# Nanobody variants against a Streptomyces DUF6907 domain-containing protein

Target sequence: MTETSLPRPECPQWCATDHEPEMPHAAEEGYLHVSAPYRVHLPSHPELDSDRQRDLTLDVVAMQRPGSAPEPARIELSLQGANSRTDESFAVIAGPLALDQALDQLRQAAAALETWRGLLESRPRGD

Starting nanobody: QVQLVESGGGLVQPGRSLRLSCAASGYTFSKFAMAWYRQAPGKQRELVASISSRGTTSYADSVKGRFTISRDNGKNTVYLQMNSLKPEDTAVYYCNVGNRDYWGQGTQVTVSS

The predicted pose of the binder on its target:
């Protein structure tokens, strides 16, 4: 007879997930450990955008497969929008090299936005 | 700031149906399992139904075949369809989104003959 152990979450210190809802499924699916998120609230335009705010969410995630210790953590970037049928991560950062590359690109994006500031300050003509 | 808002409860006769909704404001809703619990006066809160992030469902024996849990990740909402209601189903119903710190106020379901 195969020994059956009740699978238990082995939470990393950063895990903010309540795993009770997962427990009925844990023998087949394991646990997903998710940190408290960091949310980037981007402004929406009342006419050019929907009424709903679109957020960029960053969190730390680790899969714990059934019967195993948690796998190495990764950072996931996710978009949440009114027109999306699912929340999906659009980027996964695993390991310090990938993090360095992501930070470099985000710094360049911030610099590009600053370069364009003057384009948004143009005044209407003839008013 | 996670917010859970349960709705859809009410007073119904035995044999009738209700559909509960739980709207979650927040994080990456699709990463979490969701569950409905209920608590009758003087009793401990019990798990009624759960749905994994992959859509797999589980039910307490007392509701199996009568209740159906579902989720709509695009609306950050979980549902509980309750058919063939019995007086024993009378309770306050709560949803939980897998966040340790947040429970809503619940929605009252009363089934009276």
């Amino acid at each position: 007879m195969t020994e059956t152990s009740l699978p238990r979450p082995e939470c990393p210190q950063w895990c903010a997930t309540d795993h009770e809802p997962e427990m009925p499924h844990a023998a087949e699916e394991g646990y997903l450990h998710v940190s408290a998120p960091y949310r980037v609230h981007l402004p929406s335009h009342p006419e050019l955008d929907s009424d709903r705010q679109r957020d960029l969410t960053l969190d730390v995630v680790a899969m714990q497969r059934p019967g195993s210790a948690p796998e190495p953590a990764r950072i996931e970037l996710s978009l949440q929008g009114a027109n999306s049928r699912t929340d999906e991560s659009f980027a996964v950062i695993a390991g310090p090299l990938a993090l360095d590359q992501a930070l470099d690109q985000l710094r360049q994006a911030a610099a590009a936005l600053e370069t364009w500031r003057g384009l948004l300050e143009s005044r209407p003509r003839g008013d | 700031q996670v917010q859970l808002v349960e709705s859809g409860g009410g007073l119904v006769q035995p044999g009738r149906s209700l559909r509960l909704s739980c709207a979650a404001s927040g994080y990456t809703f699709s990463k979490f399992a969701m569950a409905w619990y209920r608590q009758a006066p003087g009793k401990q809160r019990e798990l009624v139904a759960s749905i994994s992030s992959r859509g797999t469902t589980s039910y307490a024996d007392s509701v199996k075949g009568r209740f159906t849990i579902s989720r709509d990740n695009g609306k950050n909402t979980v549902y509980l369809q309750m058919n063939s209601l019995k007086p024993e189903d009378t309770a306050v119903y709560y949803c939980n989104v897998g966040n340790r710190d947040y429970w809503g106020q619940g929605t009252q379901v009363t089934v009276s003959s």

The site combined an acidic loop and helical stretch of the target, from Ala16 to Glu29, with strands carrying Asp59 and Glu76. The nanobody's CDR2 and CDR3 met the former, while CDR1 also reached the strands. Numbering runs sequentially along each chain, without an antibody scheme.

All structures and binding effects were computed, and none was measured experimentally. Every edit was made in the nanobody, and each variant was compared with the parent sequence, the best design up to that point.

## Trp27 and Val28

Tryptophan in place of Tyr27, with valine in place of Thr28, was predicted to boost binding. Both rings at position 27 only grazed target Arg39 and Gln80. Valine packed against target Gln80, whereas threonine had merely brushed target Ser78 and Asp87, suggesting a benefit from replacing its hydroxyl with a methyl. Both edits were carried forward.

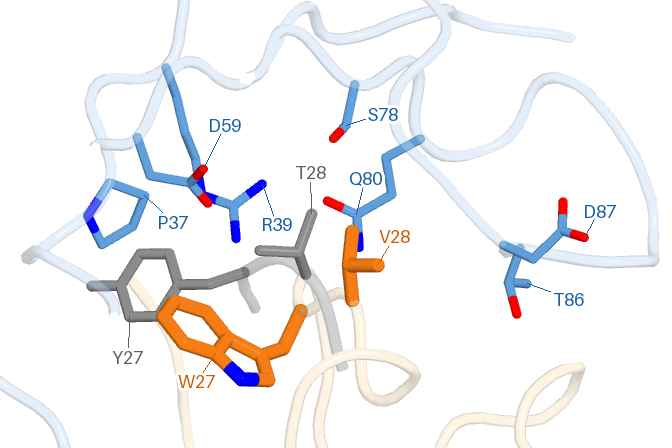
Trp27 and Val28 near target Arg39, Ser78 and Gln80, with old side chains gray, new ones orange and target residues blue. In every panel, a dashed line is a polar contact in that particular model; the text counts only contacts that most of the models share.

## Arg56 and Tyr96

Arginine in place of Thr56 and tyrosine in place of Asn96 were computed to be strongly unfavorable. Thr56 had rested on target His25 and hydrogen-bonded to target Glu29, while Asn96 had hydrogen-bonded to target Asp18. Larger residues may have disrupted these short-range contacts, but no reliable pose emerged.

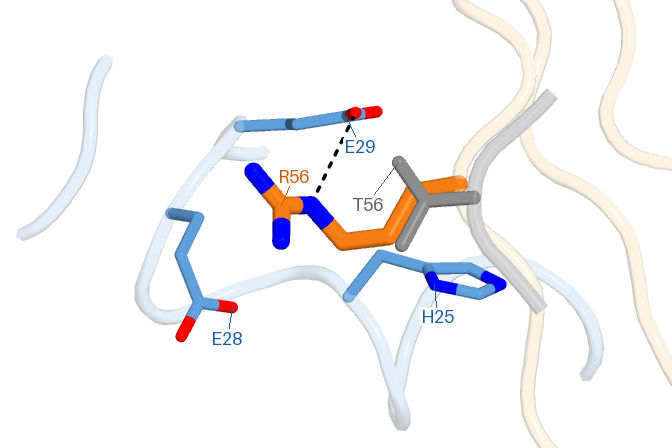
Arg56 near target His25 and Glu29.

## His31 and Ser98

With histidine in place of Lys31 and serine in place of Gly98, the nanobody was predicted to bind far more weakly. Its placement was uncertain. Mostly neutral histidine would poorly replace lysine's salt bridges to target Asp59 and Glu76, and serine might disturb the backbone hydrogen bond between Gly98 and target Asp18.

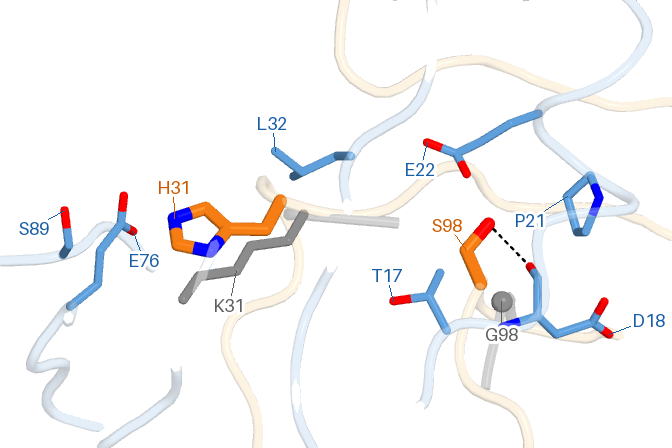
His31 and Ser98 with target Asp18, Leu32 and Glu76.

## Val35 and Arg98

Valine in place of Ala35, together with arginine in place of Gly98, was predicted to diminish binding sharply. Ala35 had lain against target Pro21 and Gly98 against the target Asp18 backbone. Either spot may have lacked room, though the complex could not be modelled dependably.

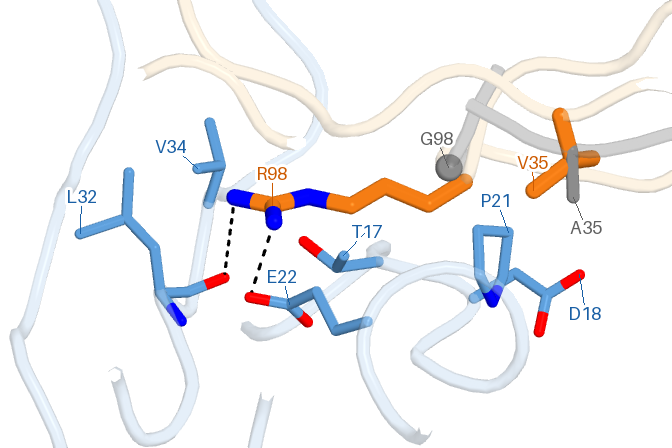
Val35 and Arg98 near target Asp18 and Pro21.

## Ile27 and Lys96

The variant with isoleucine in place of Trp27 and lysine in place of Asn96 was predicted to bind more tightly. Lysine packed against target Asp18 and turned a hydrogen bond into a salt bridge, plausibly suiting this acidic loop. Ile27 gained a backbone hydrogen bond to target Gln80. Nearby, binder Val28 traded target Gln80 for Thr57, and binder Gly26 lost its backbone bond to target Arg39. This became the parent sequence.

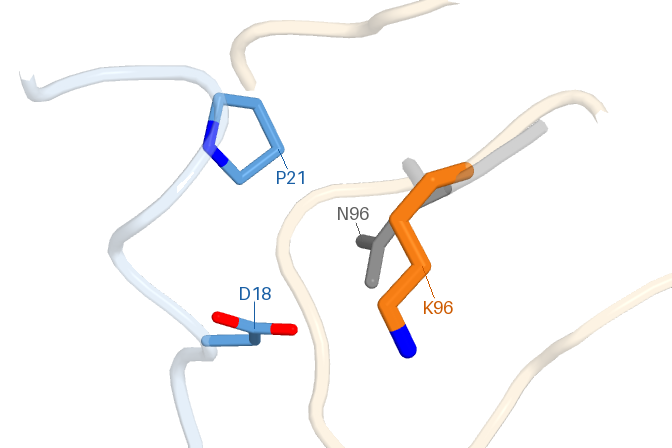
Lys96 beside target Asp18 and Pro21.

## Gly35 and Asn96

Glycine in place of Ala35 and asparagine in place of Lys96 left predicted binding essentially unchanged. The salt bridge to target Asp18 disappeared and position 35 nearly lost touch with target Pro21, but binder Ser50 now packed on that proline, perhaps compensating. The parent sequence was retained.

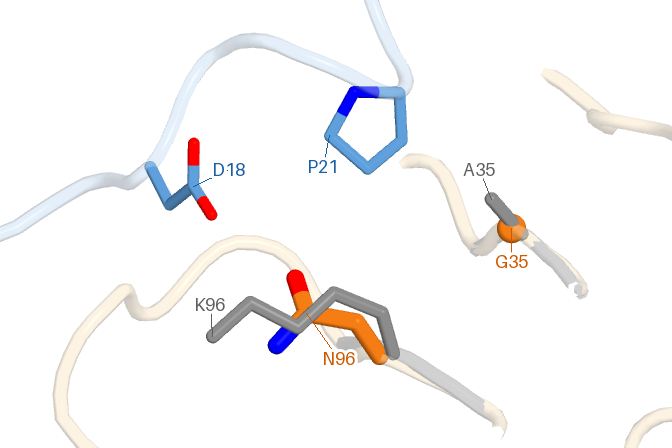
Gly35 and Asn96 near target Asp18 and Pro21.

## Phe31 and Ile98

Phenylalanine in place of Lys31, paired with isoleucine in place of Gly98, was computed to be highly unfavorable. No trustworthy pose resulted. Phenylalanine offered no charge to target Asp59 and Glu76, and branched isoleucine may have crowded the backbone contact with target Asp18.

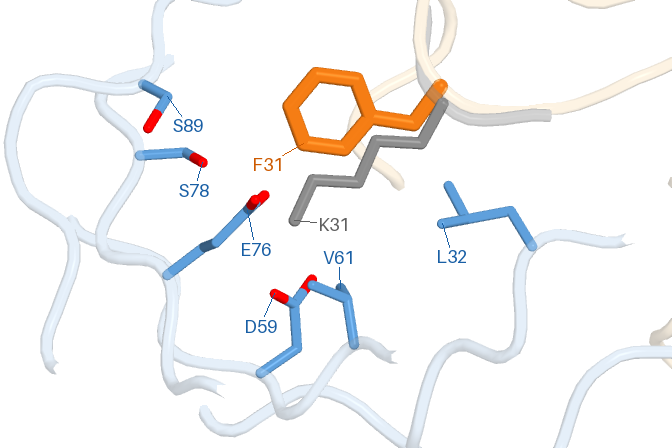
Phe31, laid onto the parent's pose, near target Asp59 and Glu76.

## His52 and Met100

Histidine in place of Ser52 and methionine in place of Arg100 were predicted to diminish binding. Histidine lay against target His25 and Glu29 but lost serine's hydrogen bond to the latter. Arg100 had hydrogen-bonded to the target backbone at Cys15 and Ala16 and packed on Ala16 and Asp18, whereas methionine made only glancing contact. These losses apparently outweighed gains elsewhere, including a salt bridge from binder Arg54 to target Glu29.

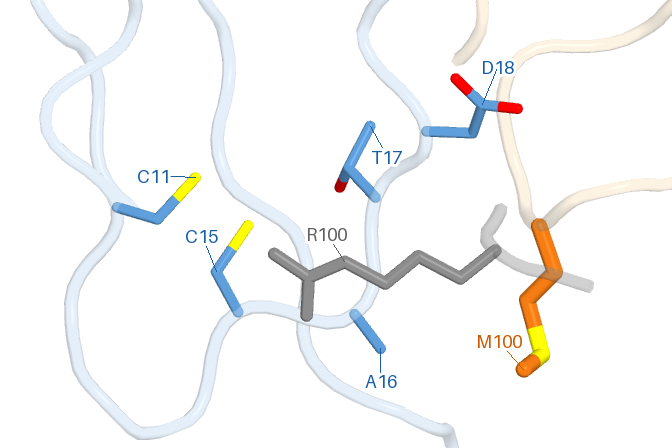
Met100 near target Cys15, Ala16 and Asp18.

## His30 and Tyr31

A variant carrying histidine in place of Ser30 and tyrosine in place of Lys31 was predicted to bind much more weakly. His30 exchanged a backbone hydrogen bond to target Asp87 for packing on Glu88. Tyrosine rested on target Leu32 and hydrogen-bonded to Glu76 and Ser89, probably a poor trade for lysine's salt bridges. Binder Val28 also lost its packing on target Thr57 and Ser78.

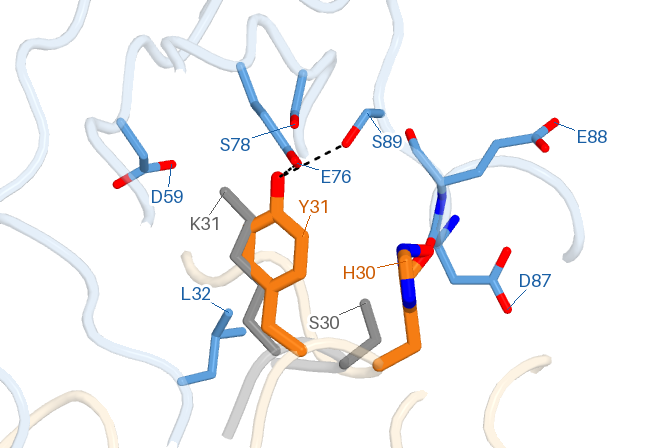
His30 and Tyr31 near target Asp59, Glu76, Asp87 and Glu88.

## Thr28 and Ile35

Threonine in place of Val28, with isoleucine in place of Ala35, was predicted to diminish binding severely. The pose was unresolved. Valine had packed on target Thr57, Ser78 and Asp87, but the starting design had docked with threonine here, making crowding of target Pro21 by isoleucine the likelier cause.

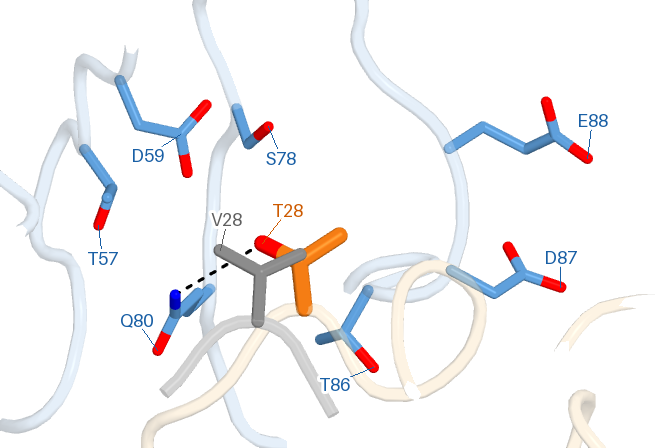
Thr28 near target Thr57, Ser78 and Asp87.

## Asn28 and Gln100

Asparagine in place of Val28 and glutamine in place of Arg100 were computed to be unfavorable. Asparagine hydrogen-bonded to target Ser78 and met Gln80, but gave up valine's packing on Thr57 and Asp87. Glutamine kept the contacts with target Ala16 while losing those with Cys15 and Asp18. Removing a positive charge beside this acidic loop may have contributed.

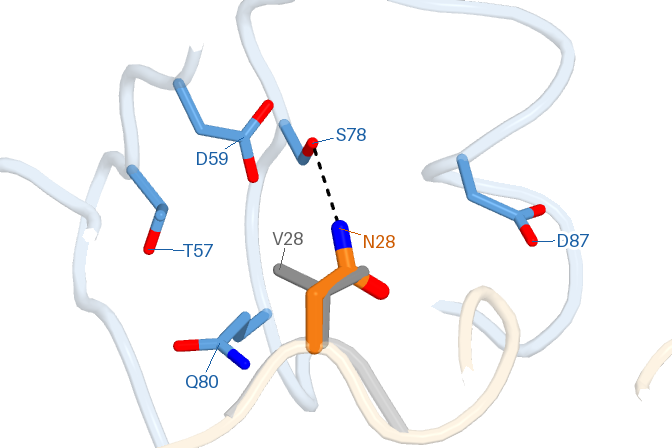
Asn28 near target Thr57, Ser78 and Gln80.

## Gly58 and Glu98

With glycine in place of Ser58 and glutamate in place of Gly98, much weaker binding was predicted. No convincing arrangement was found. Glycine removed the side chain that had touched target Pro24, and glutamate presumably brought both bulk and like charge toward target Asp18.

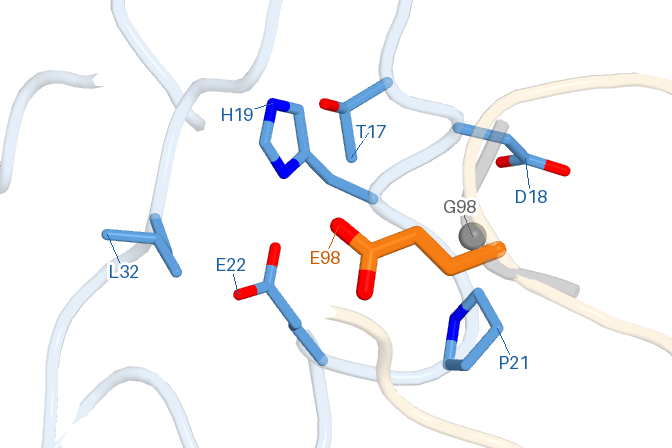
Glu98 near target Asp18 and Glu22.

## Thr50 and His52

Threonine in place of Ser50, alongside histidine in place of Ser52, was computed to be very unfavorable. The serines had hydrogen-bonded to target His25 and Glu29, respectively. His52 had allowed a defined pose earlier, but this variant had none, suggesting that threonine's extra methyl added to the crowding.

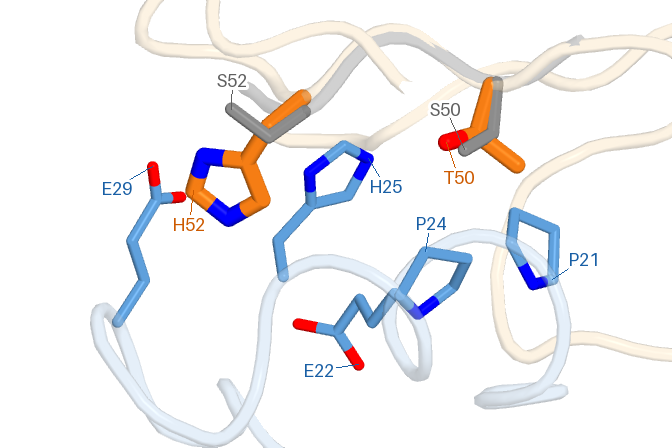
Thr50 and His52, laid onto the parent's pose, near target His25 and Glu29.

## Met27 and Val98

Methionine in place of Ile27 and valine in place of Gly98 were predicted to diminish binding greatly. Docking was inconclusive. Methionine could in principle keep the backbone bond to target Gln80, so suspicion fell on valine obstructing the close approach to target Asp18.

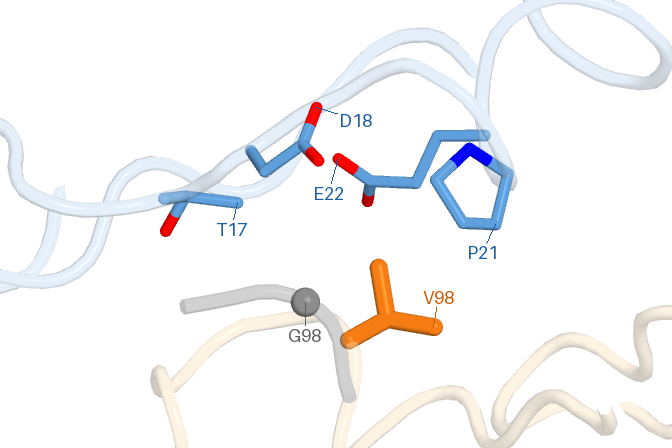
Val98 near target Thr17, Asp18 and Pro21.

## Arg29 and Tyr98

Given arginine in place of Phe29 and tyrosine in place of Gly98, the nanobody was predicted to bind far more weakly. It adopted no dependable pose. Phe29 had bonded to target Asp87 through its backbone, and its ring may have supported CDR1. Tyrosine probably could not fit against target Asp18.

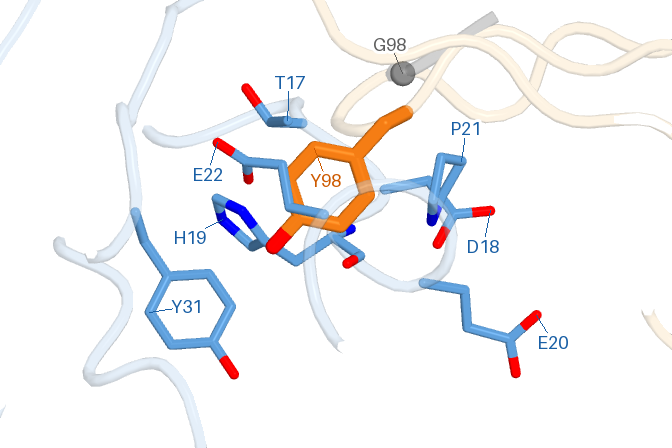
Tyr98, laid onto the parent's pose, near target Asp18 and Pro21.

## Arg26 and Tyr99

Arginine in place of Gly26, combined with tyrosine in place of Asn99, was predicted to boost binding. Arginine reached target Asp55 to form a salt bridge, despite the like charge of nearby target Arg39. Tyrosine packed on target Ala16 and Ala36, a small nonpolar surface suited to a ring, where asparagine had only skimmed the loop. Binder Val28 regained target Gln80, while binder Lys96 lost its packing on target Asp18. Both edits were kept.

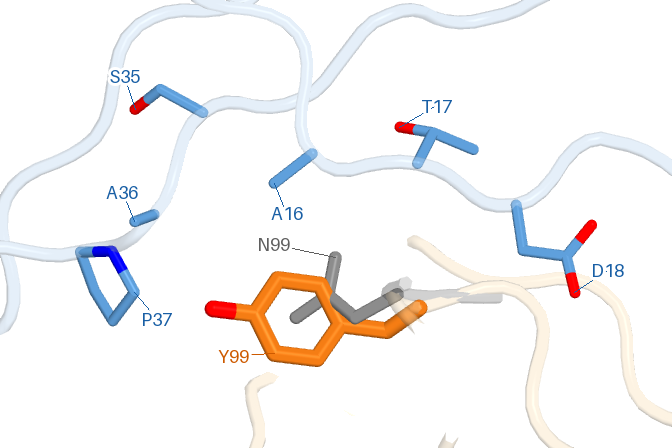
Tyr99 near target Ala16 and Ala36.

## Tyr26 and Tyr33

Tyrosine in place of Arg26 and tyrosine in place of Ala33 were computed to be strongly unfavorable. Position 26 lost its salt bridge to target Asp55. Tyr33 kept alanine's packing on target Pro21 and Glu22, reached His25 and hydrogen-bonded to Glu29, and binder Arg54 gained a salt bridge to that glutamate. The contacts alone did not explain so large a decline.

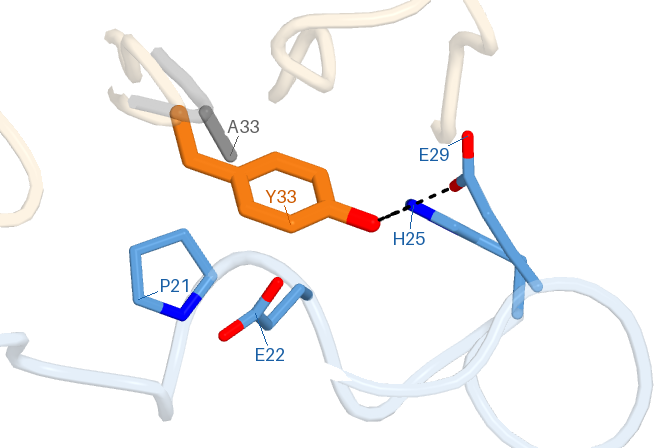
Tyr33 near target Pro21, Glu22, His25 and Glu29.

## Final design

The best design carried Arg26, Ile27, Val28, Lys96 and Tyr99. It was predicted to bind far more tightly than the starting nanobody, with moderate confidence in the modelled interface.

Final sequence: QVQLVESGGGLVQPGRSLRLSCAASRIVFSKFAMAWYRQAPGKQRELVASISSRGTTSYADSVKGRFTISRDNGKNTVYLQMNSLKPEDTAVYYCKVGYRDYWGQGTQVTVSS

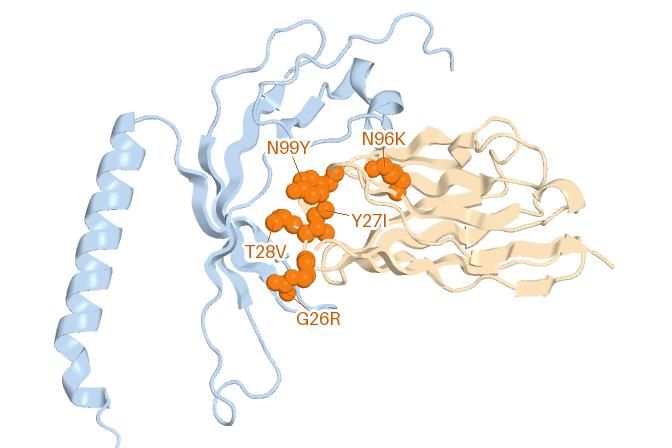
The final complex, with the target pale blue, the nanobody pale orange and side chains differing from the start as orange spheres.

## What the predictions favored

Because edits came in pairs, individual contributions remained inferences. The predictions favored positive binder residues facing the acidic surface: Lys31 at target Asp59 and Glu76, Arg26 at Asp55, Arg100 along the Ala16 loop and, less decisively, Lys96 at Asp18. Nonpolar packing suited binder Val28 on the strands and Tyr99 between target Ala16 and Ala36, with Ile27 bonding through its backbone to target Gln80.

Elsewhere, small binder residues were preferred: Ala33 and alanine or glycine at position 35 against target Pro21, and hydroxyl-bearing Ser50, Ser52 and Thr56 against target His25 and Glu29. The changes to avoid were added bulk at these positions, loss of the charge on Lys31 or Arg100, and above all a side chain at Gly98, where every replacement tried accompanied a large predicted loss of binding.